Researcher: The target is BTB/POZ domain-containing protein KCTD16, from Protostomia.

Target sequence: MLSHRYVLDYLRSGSLVLPDCFREKERLKREALHYGLNTMADSLEGQKKNCGYITIGYRGSFQFGRDGLTDVKFRKISRILVCGRVAICRTVFGESLNESRDPDHLCSDRYTARFFLKHSSIEQAFDQLQENGFRMTGSCGSGTAGASAADLKPGVDQEENRWNHYNEFVFVRD

Starting minibinder: GAEIFRQLLAELLALAGDDEELREEAYDDVLAFRMMYPRLGGPREAEREYAELVADFRRRVARRR

Here is the predicted structure of the unmutated complex.
């Protein structure tokens, strides 16, 4: 990476502008510190704190007719869970965020998996993330129908295993 | 890997018994742990988070009873 260009741009303009998805912030920070540019290095550290992942997910189920032979009628969504850095999640979701199950102590600059949304619209959650500069980078589902009884693990209800779907969606802001 | 999530679910469902609300919370807690797992940094951190989830769930059970 030709990071001298960014250092020179900073010296000329007094501000640091990086392209989206710039991947060498740690190297650039090291170069800034080598040249004694502490304000530039602090700006890079602040941008690293704004970057990160948020994962949202829900447990879903489908209503079927008798014996499962009719059709999938409705998607029923449980609470939407939010996992990520506390500060970033609060910025993205604001008043939509339910923190009631997250302990107050030891929650300054850490990840949590104990946030929920006050609403159950997954599309609204996607919009909130996109409006805050996040892009979806992956999704995964598990626990879908089609598993035989032999695949069940101890303590998992057979009916819930067949129809429970854990869906998660990973978002990133570079 | 995947075995730890099923183990947690079994343990939390055992604590919840027949209480439908606690069983719902157990499934939500396992999903949350699964979502956070790739960011925990290793097995030691995962065991710590696992233990804290179980301890917190026990406190919720105690408050309900």
């Amino acid at each position: 990476m030709l990071s001298h260009r960014y250092v020179l741009d900073y010296l000329r303009s007094g501000s640091l502008v990086l392209p989206d998805c710039f991947r060498e912030k740690e190297r650039l920070k090291r170069e800034a510190l080598h040249y004694g540019l502490n304000t530039m290095a602090d700006s890079l550290e602040g941008q690293k704190k704004n970057c990160g992942y948020i994962t949202i997910g829900y447990r879903g189920s489908f209503q079927f007719g008798r014996d499962g032979l009719t059709d999938v009628k409705f998607r029923k969504i449980s609470r939407i869970l939010v996992c990520g850095r506390v500060a970033i999640c609060r910025t993205v979701f604001g008043e939509s965020l339910n923190e009631s199950r997250d302990p107050d102590h030891l929650c300054s600059d850490r990840y949590t998996a104990r946030f929920f949304l006050k609403h159950s619209s997954i599309e609204q959650a996607f919009d909130q993330l996109q409006e805050n500069g996040f892009r979806m980078t992956g999704s995964c589902g598990s626990g879908t129908a089609g598993a035989s009884a032999a695949d069940l693990k101890p303590g998992v209800d057979q009916e819930e295993n067949r129809w429970n779907h854990y869906n998660e969606f990973v978002f990133v802001r570079d | 890997g995947a075995e730890i999530f099923r183990q947690l679910l079994a343990e939390l469902l055992a604590l919840a018994g027949d209480d439908e609300e606690l069983r719902e919370e157990a499934y939500d807690d396992v999903l949350a742990f699964r979502m956070m797992y790739p960011r925990l940094g290793g097995p030691r951190e995962a065991e710590r988070e696992y233990a804290e989830l179980v301890a917190d769930f026990r406190r919720r059970v105690a408050r309900r009873r």

Modeller: Every structure and binding outcome here is predicted, not measured.

Researcher: What does Y27D+R60Q, in binder helices 2 and 3, do to the interaction?

Modeller: The starting design has no reliable placement on the target, so its residues have no assignable partners. The pair is predicted to loosen the interaction. Placement stays uncertain, and neither substitution can be blamed alone. The start remains the incumbent, the best design so far, on which each new one is built.

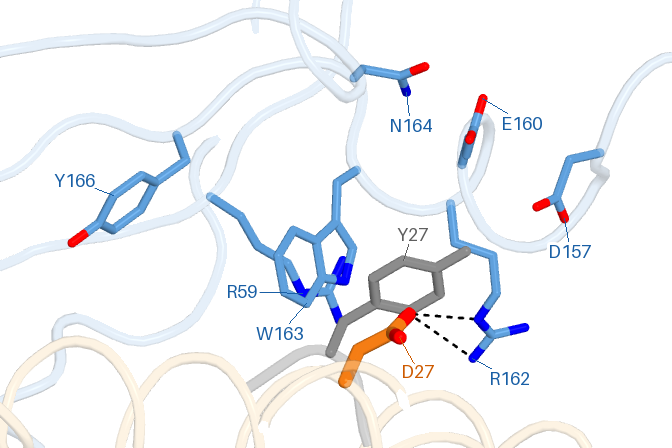
Y27D, with the old side chain gray, the new one orange, and target residues including R59, R162 and W163 blue. Here and below, any dashes link polar atoms that lie close in one sampled model; the text counts only contacts that most of the models share.

Researcher: Is A32D, in helix 2, an upgrade?

Modeller: Binder A32 has no known partner. This is a predicted downgrade, and it is dropped. The design with aspartate has no dependable pose either, so contacts offer no explanation.

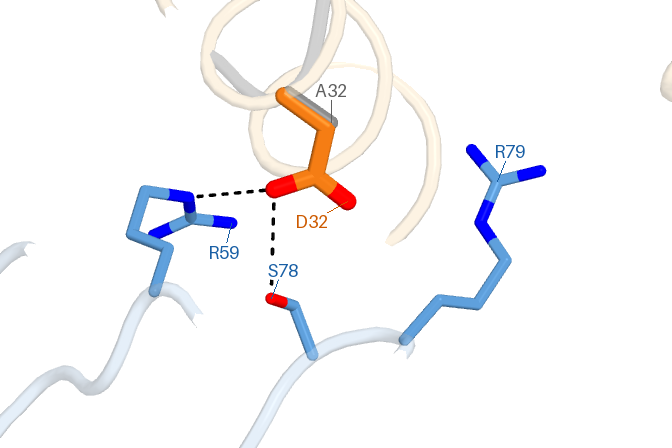
A32D, with the old binder laid onto the new pose, and target S78, R79 and R59.

Researcher: How does E25K+E49S alter the way the binder recognises the target?

Modeller: These glutamates, in helices 2 and 3, have no established contacts. Predicted recognition worsens, so both stay. Removing negative charge may hurt, but the pose is unresolved and the two effects cannot be separated.

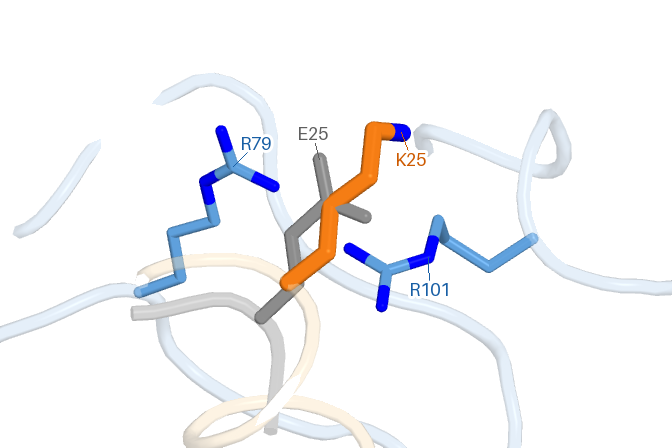
E25K, with target R79 and R101.

Researcher: Say what A32R does to the interaction.

Modeller: The alanine's surroundings are still undefined. The modelled interaction loosens, again without a trustworthy pose, and the incumbent stays. Since both charges fare worse here, the position may prefer something small or nonpolar.

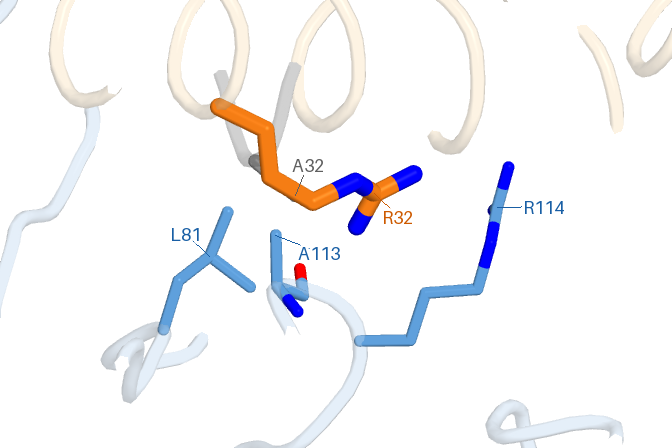
A32R, with target L81, A113 and R114.

Researcher: Is R39L, in helix 2, an upgrade?

Modeller: Binder R39 has no assignable contact. The prediction is more of a sidegrade, so it is not kept. The leucine rests against target Y111, but that nonpolar contact apparently brings too little to matter.

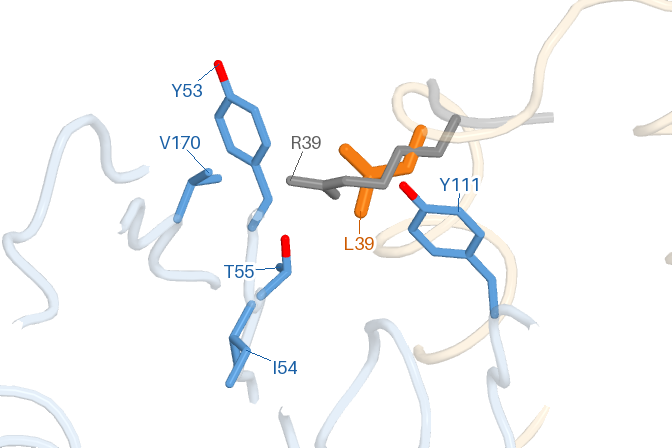
R39L, with target Y53, T55 and Y111.

Researcher: How does L13Y, in helix 1, alter recognition?

Modeller: What binder L13 touches is unclear in the starting design. Recognition is predicted to worsen, and leucine stays. Tyrosine is bulkier and more polar, but without a settled pose the cause is unknown.

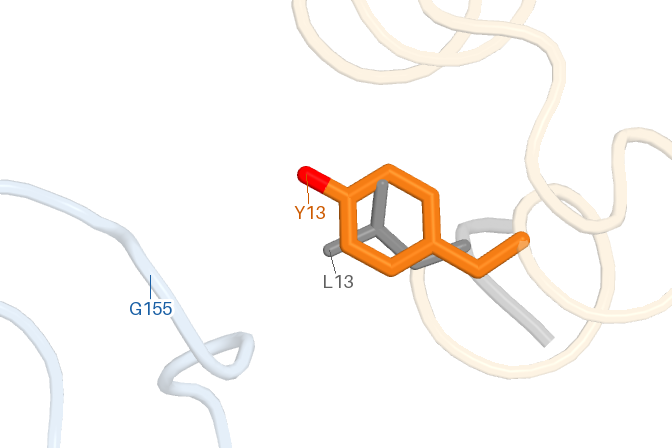
L13Y, with target G155.

Researcher: What does E24D, in helix 2, do to the interaction?

Modeller: Binder E24 has no defined partner. Nothing notable is predicted; the interaction holds, as does the incumbent. The aspartate forms a salt bridge with target R59, though shortening the side chain while keeping its charge brings no evident benefit.

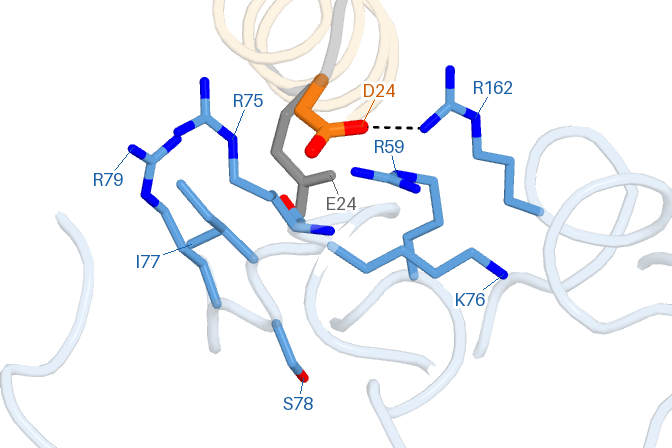
E24D, with target R59, R79 and R162.

Researcher: Is R6Q, in helix 1, an upgrade?

Modeller: No contact can be assigned to binder R6. This is a computed sidegrade and is not carried forward. The glutamine makes no lasting contact with the target, which may be why the change matters little.

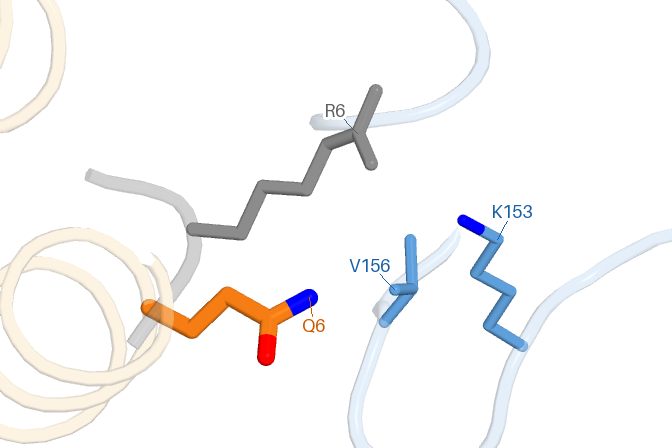
R6Q, with target K153 and V156.

Researcher: How does R39Y alter recognition?

Modeller: It replaces the same helix 2 arginine, whose partners are unknown. Predicted recognition improves greatly, and this becomes the incumbent. Binder Y39 lies against target Y53. Leucine also removes the charge here without a gain, so the likely benefit is the tyrosine itself, perhaps through one aromatic ring packing against another.

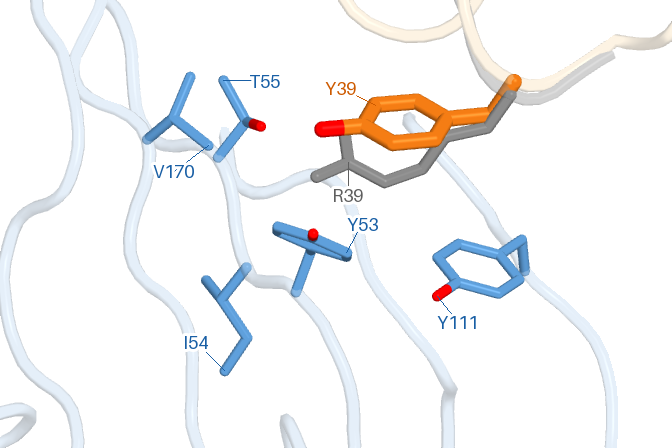
R39Y, with target Y53, T55 and Y111.

Researcher: Say what R34Q does to the interaction.

Modeller: In the incumbent's helix 2, R34 lies against target Y166, hydrogen-bonds to it, and forms a salt bridge with target E168. The predicted interaction loosens sharply, so arginine stays. The design no longer has a reliable pose, probably because the shorter, neutral glutamine cannot supply that combination of reach and charge.

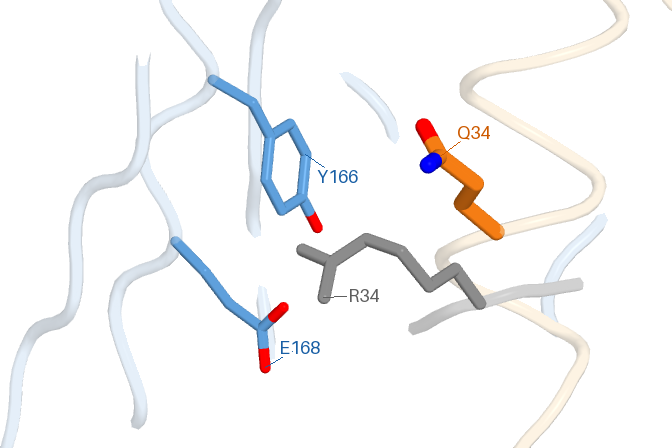
R34Q, with target Y166 and E168.

Researcher: Is E25R+D29E an upgrade?

Modeller: Both helix 2 acids form salt bridges with target R101, and binder E25 also packs against it. The pair is a large predicted downgrade and is discarded. Placement becomes uncertain. Arginine at 25 could repel target R101, and the longer acid at 29 could misalign its bridge, but neither effect is isolated.

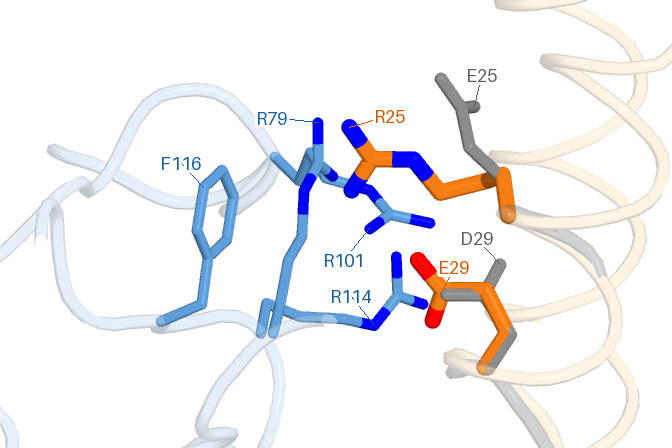
E25R+D29E, laid onto the earlier design's pose, with target R79, R101, R114 and F116.

Researcher: How does L13I+E20K alter recognition?

Modeller: Binder L13 grazes target E159, while E20, in binder helix 2, forms a salt bridge with target R162. Modelled recognition becomes much worse, and the incumbent stands. No convincing pose remains. Reversing a charge beside an arginine is a plausible cause, though beta-branched isoleucine also suits a helix less well than leucine.

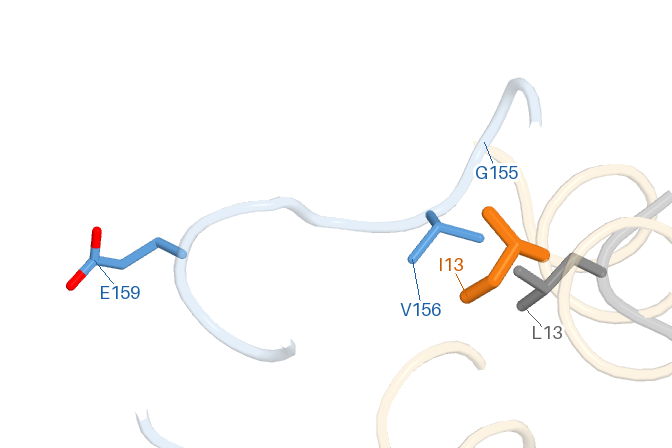
L13I, with target G155, V156 and E159.

Researcher: What does L13F do to the interaction?

Modeller: Again the leucine only brushes target E159. The interaction is predicted to loosen, so leucine is retained. Phenylalanine packs against target E159, but binder Y39 loses its contact with target Y53. A close approach of like charges, binder R23 and target R162, also disappears. With tyrosine faring worse too, a ring at 13 may be bulky enough to shift the binder.

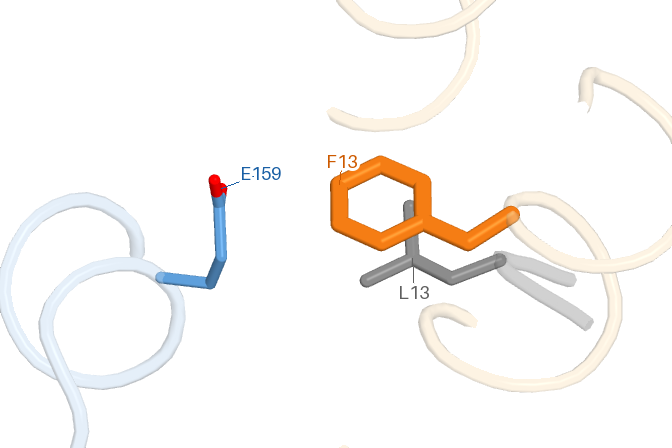
L13F, with target E159.

Researcher: Is A10R+L53Y an upgrade?

Modeller: Binder A10, in helix 1, has no consistent target contact, and L53, in helix 3, rests on target R114. The pair is a predicted upgrade and joins R39Y in the incumbent. Binder R10 forms a salt bridge with target E160, binder Y53 keeps the packing on target R114, and binder Y39 gains contact with target C83. The new charge pair could help, as could an aromatic ring beside arginine, but the credit cannot be divided.

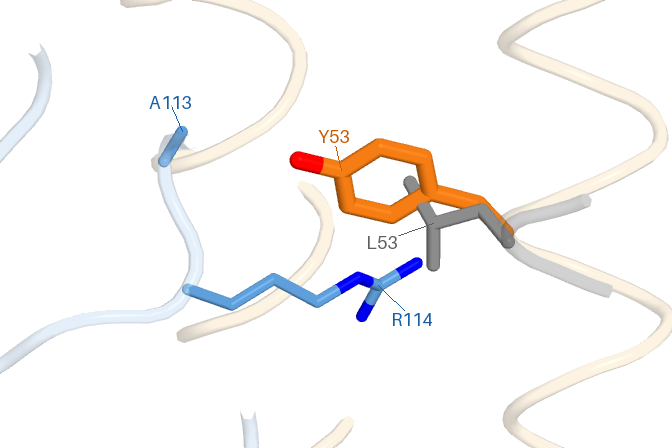
L53Y, with target A113 and R114.

Researcher: How does R60L alter recognition?

Modeller: Binder R60, in helix 3, packs against target R101, its positive charge close to both that residue and target R114. Predicted recognition improves greatly, making this the incumbent. Leucine only skims target R101. Binder E25 and D28 gain salt bridges with target R79, and binder D56 gains one with target R101, although E25 stops packing on target R101 and D56 on target R114.

Relieving repulsion probably lets the binder's acids engage this basic patch. R60Q also removes the charge, but it comes with Y27D in a different background, which may mask any benefit.

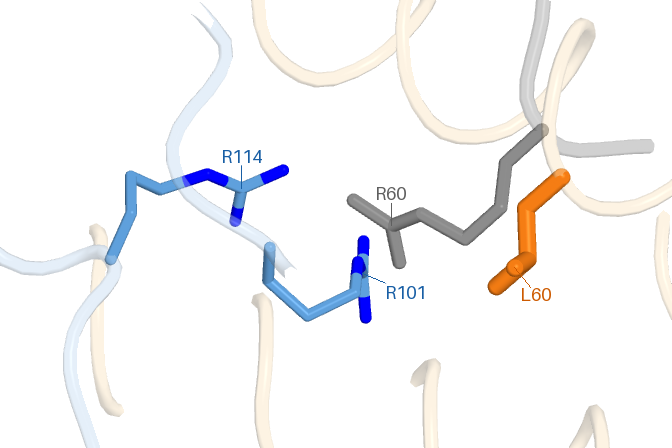
R60L, with target R101 and R114.

Researcher: Say what L31W does to the interaction.

Modeller: Binder L31, in helix 2, nestles against target Y58, L81 and Y166. The computed interaction loosens severely, and the substitution is rejected. Tryptophan keeps those partners, adds target G57 and R59, and hydrogen-bonds to target E168, while binder D28 gains packing on target F116. However, binder F5, L9 and Y27 all lose target W163. The large ring seems to gain local contacts by displacing the binder elsewhere.

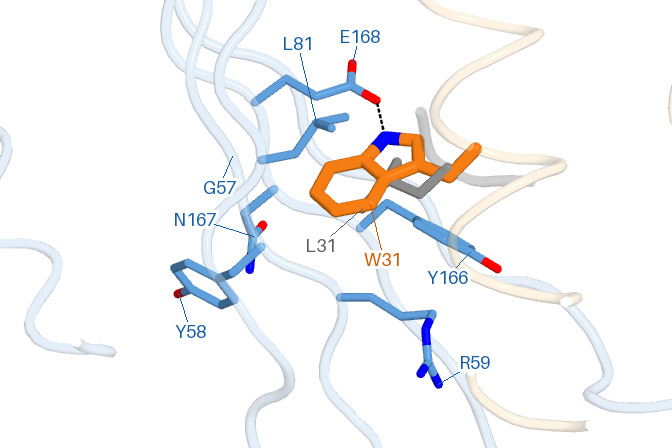
L31W, with target Y58, L81, Y166 and E168.

Researcher: Is L31F an upgrade?

Modeller: The leucine's partners are again target Y58, L81 and Y166. This is a predicted downgrade, milder than with tryptophan, and the incumbent stays. Phenylalanine adds target G57 and E168 to those contacts, but binder F5 and L9 lose target W163, and binder R10 loses its bridge to target E160. Both rings appear to pull helix 1 out of position.

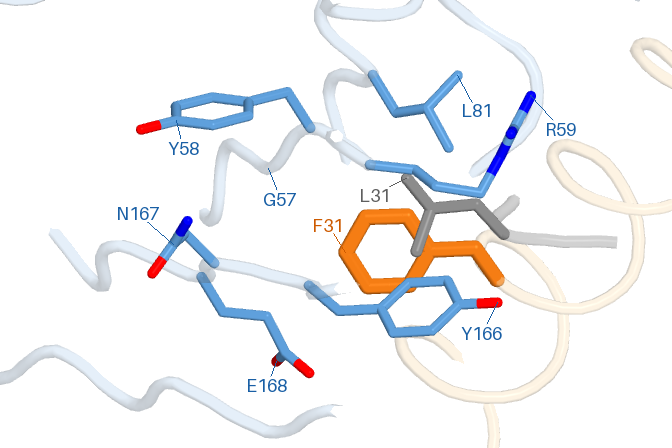
L31F, with target Y58, L81, Y166 and E168.

Researcher: Which design comes out best overall?

Modeller: The one carrying A10R+R39Y+L53Y+R60L. It is predicted to bind far better than the start, with a confidently modelled interface.

Its sequence: GAEIFRQLLRELLALAGDDEELREEAYDDVLAFRMMYPYLGGPREAEREYAEYVADFRRLVARRR

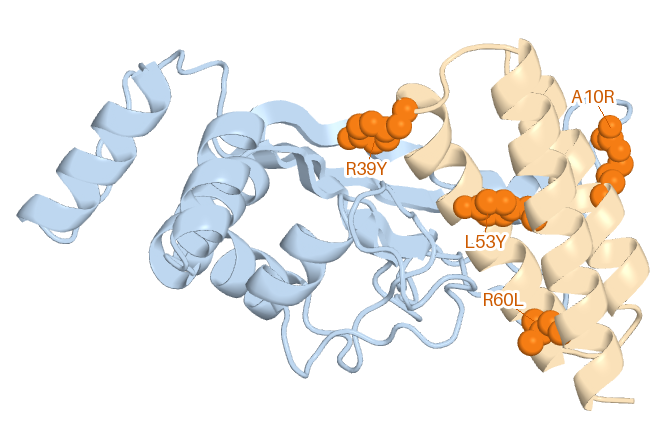
The whole final complex, with the target pale blue, the binder pale orange, and side chains that differ from the start as orange spheres.

Researcher: What does this target want from a binder?

Modeller: The predictions favor an interface built mainly on helix 2. Binder acids E24, E25, D28 and D29, with D56 from helix 3, pair with a basic surface made of target R59, R79, R101, R114 and R162. Nearby, position 60 does better with neutral leucine than arginine. Positive charge belongs opposite the target's acids: binder R34 at E168, R23 at E159 and R10 at E160.

For packing, they favor tyrosine at 39 against target Y53, C83 and Y111, leucine at 31 against target Y58, L81 and Y166, and a small alanine at 32 against target A113. Binder Y53 rests on target R114, though its benefit is not separated from R10's. Binder M35 and M36 cover the target's strands and an adjoining loop, while binder F5, L9, Y27 and V30 gather around target W163; these roles rest on the modelled structure rather than on single substitutions.

The predictions argue against glutamine at 34, charged residues at 32, aromatic rings at 13 or 31, and positive charge facing the target's arginines. Extra contacts at one position are not expected to help when they cost the packing elsewhere.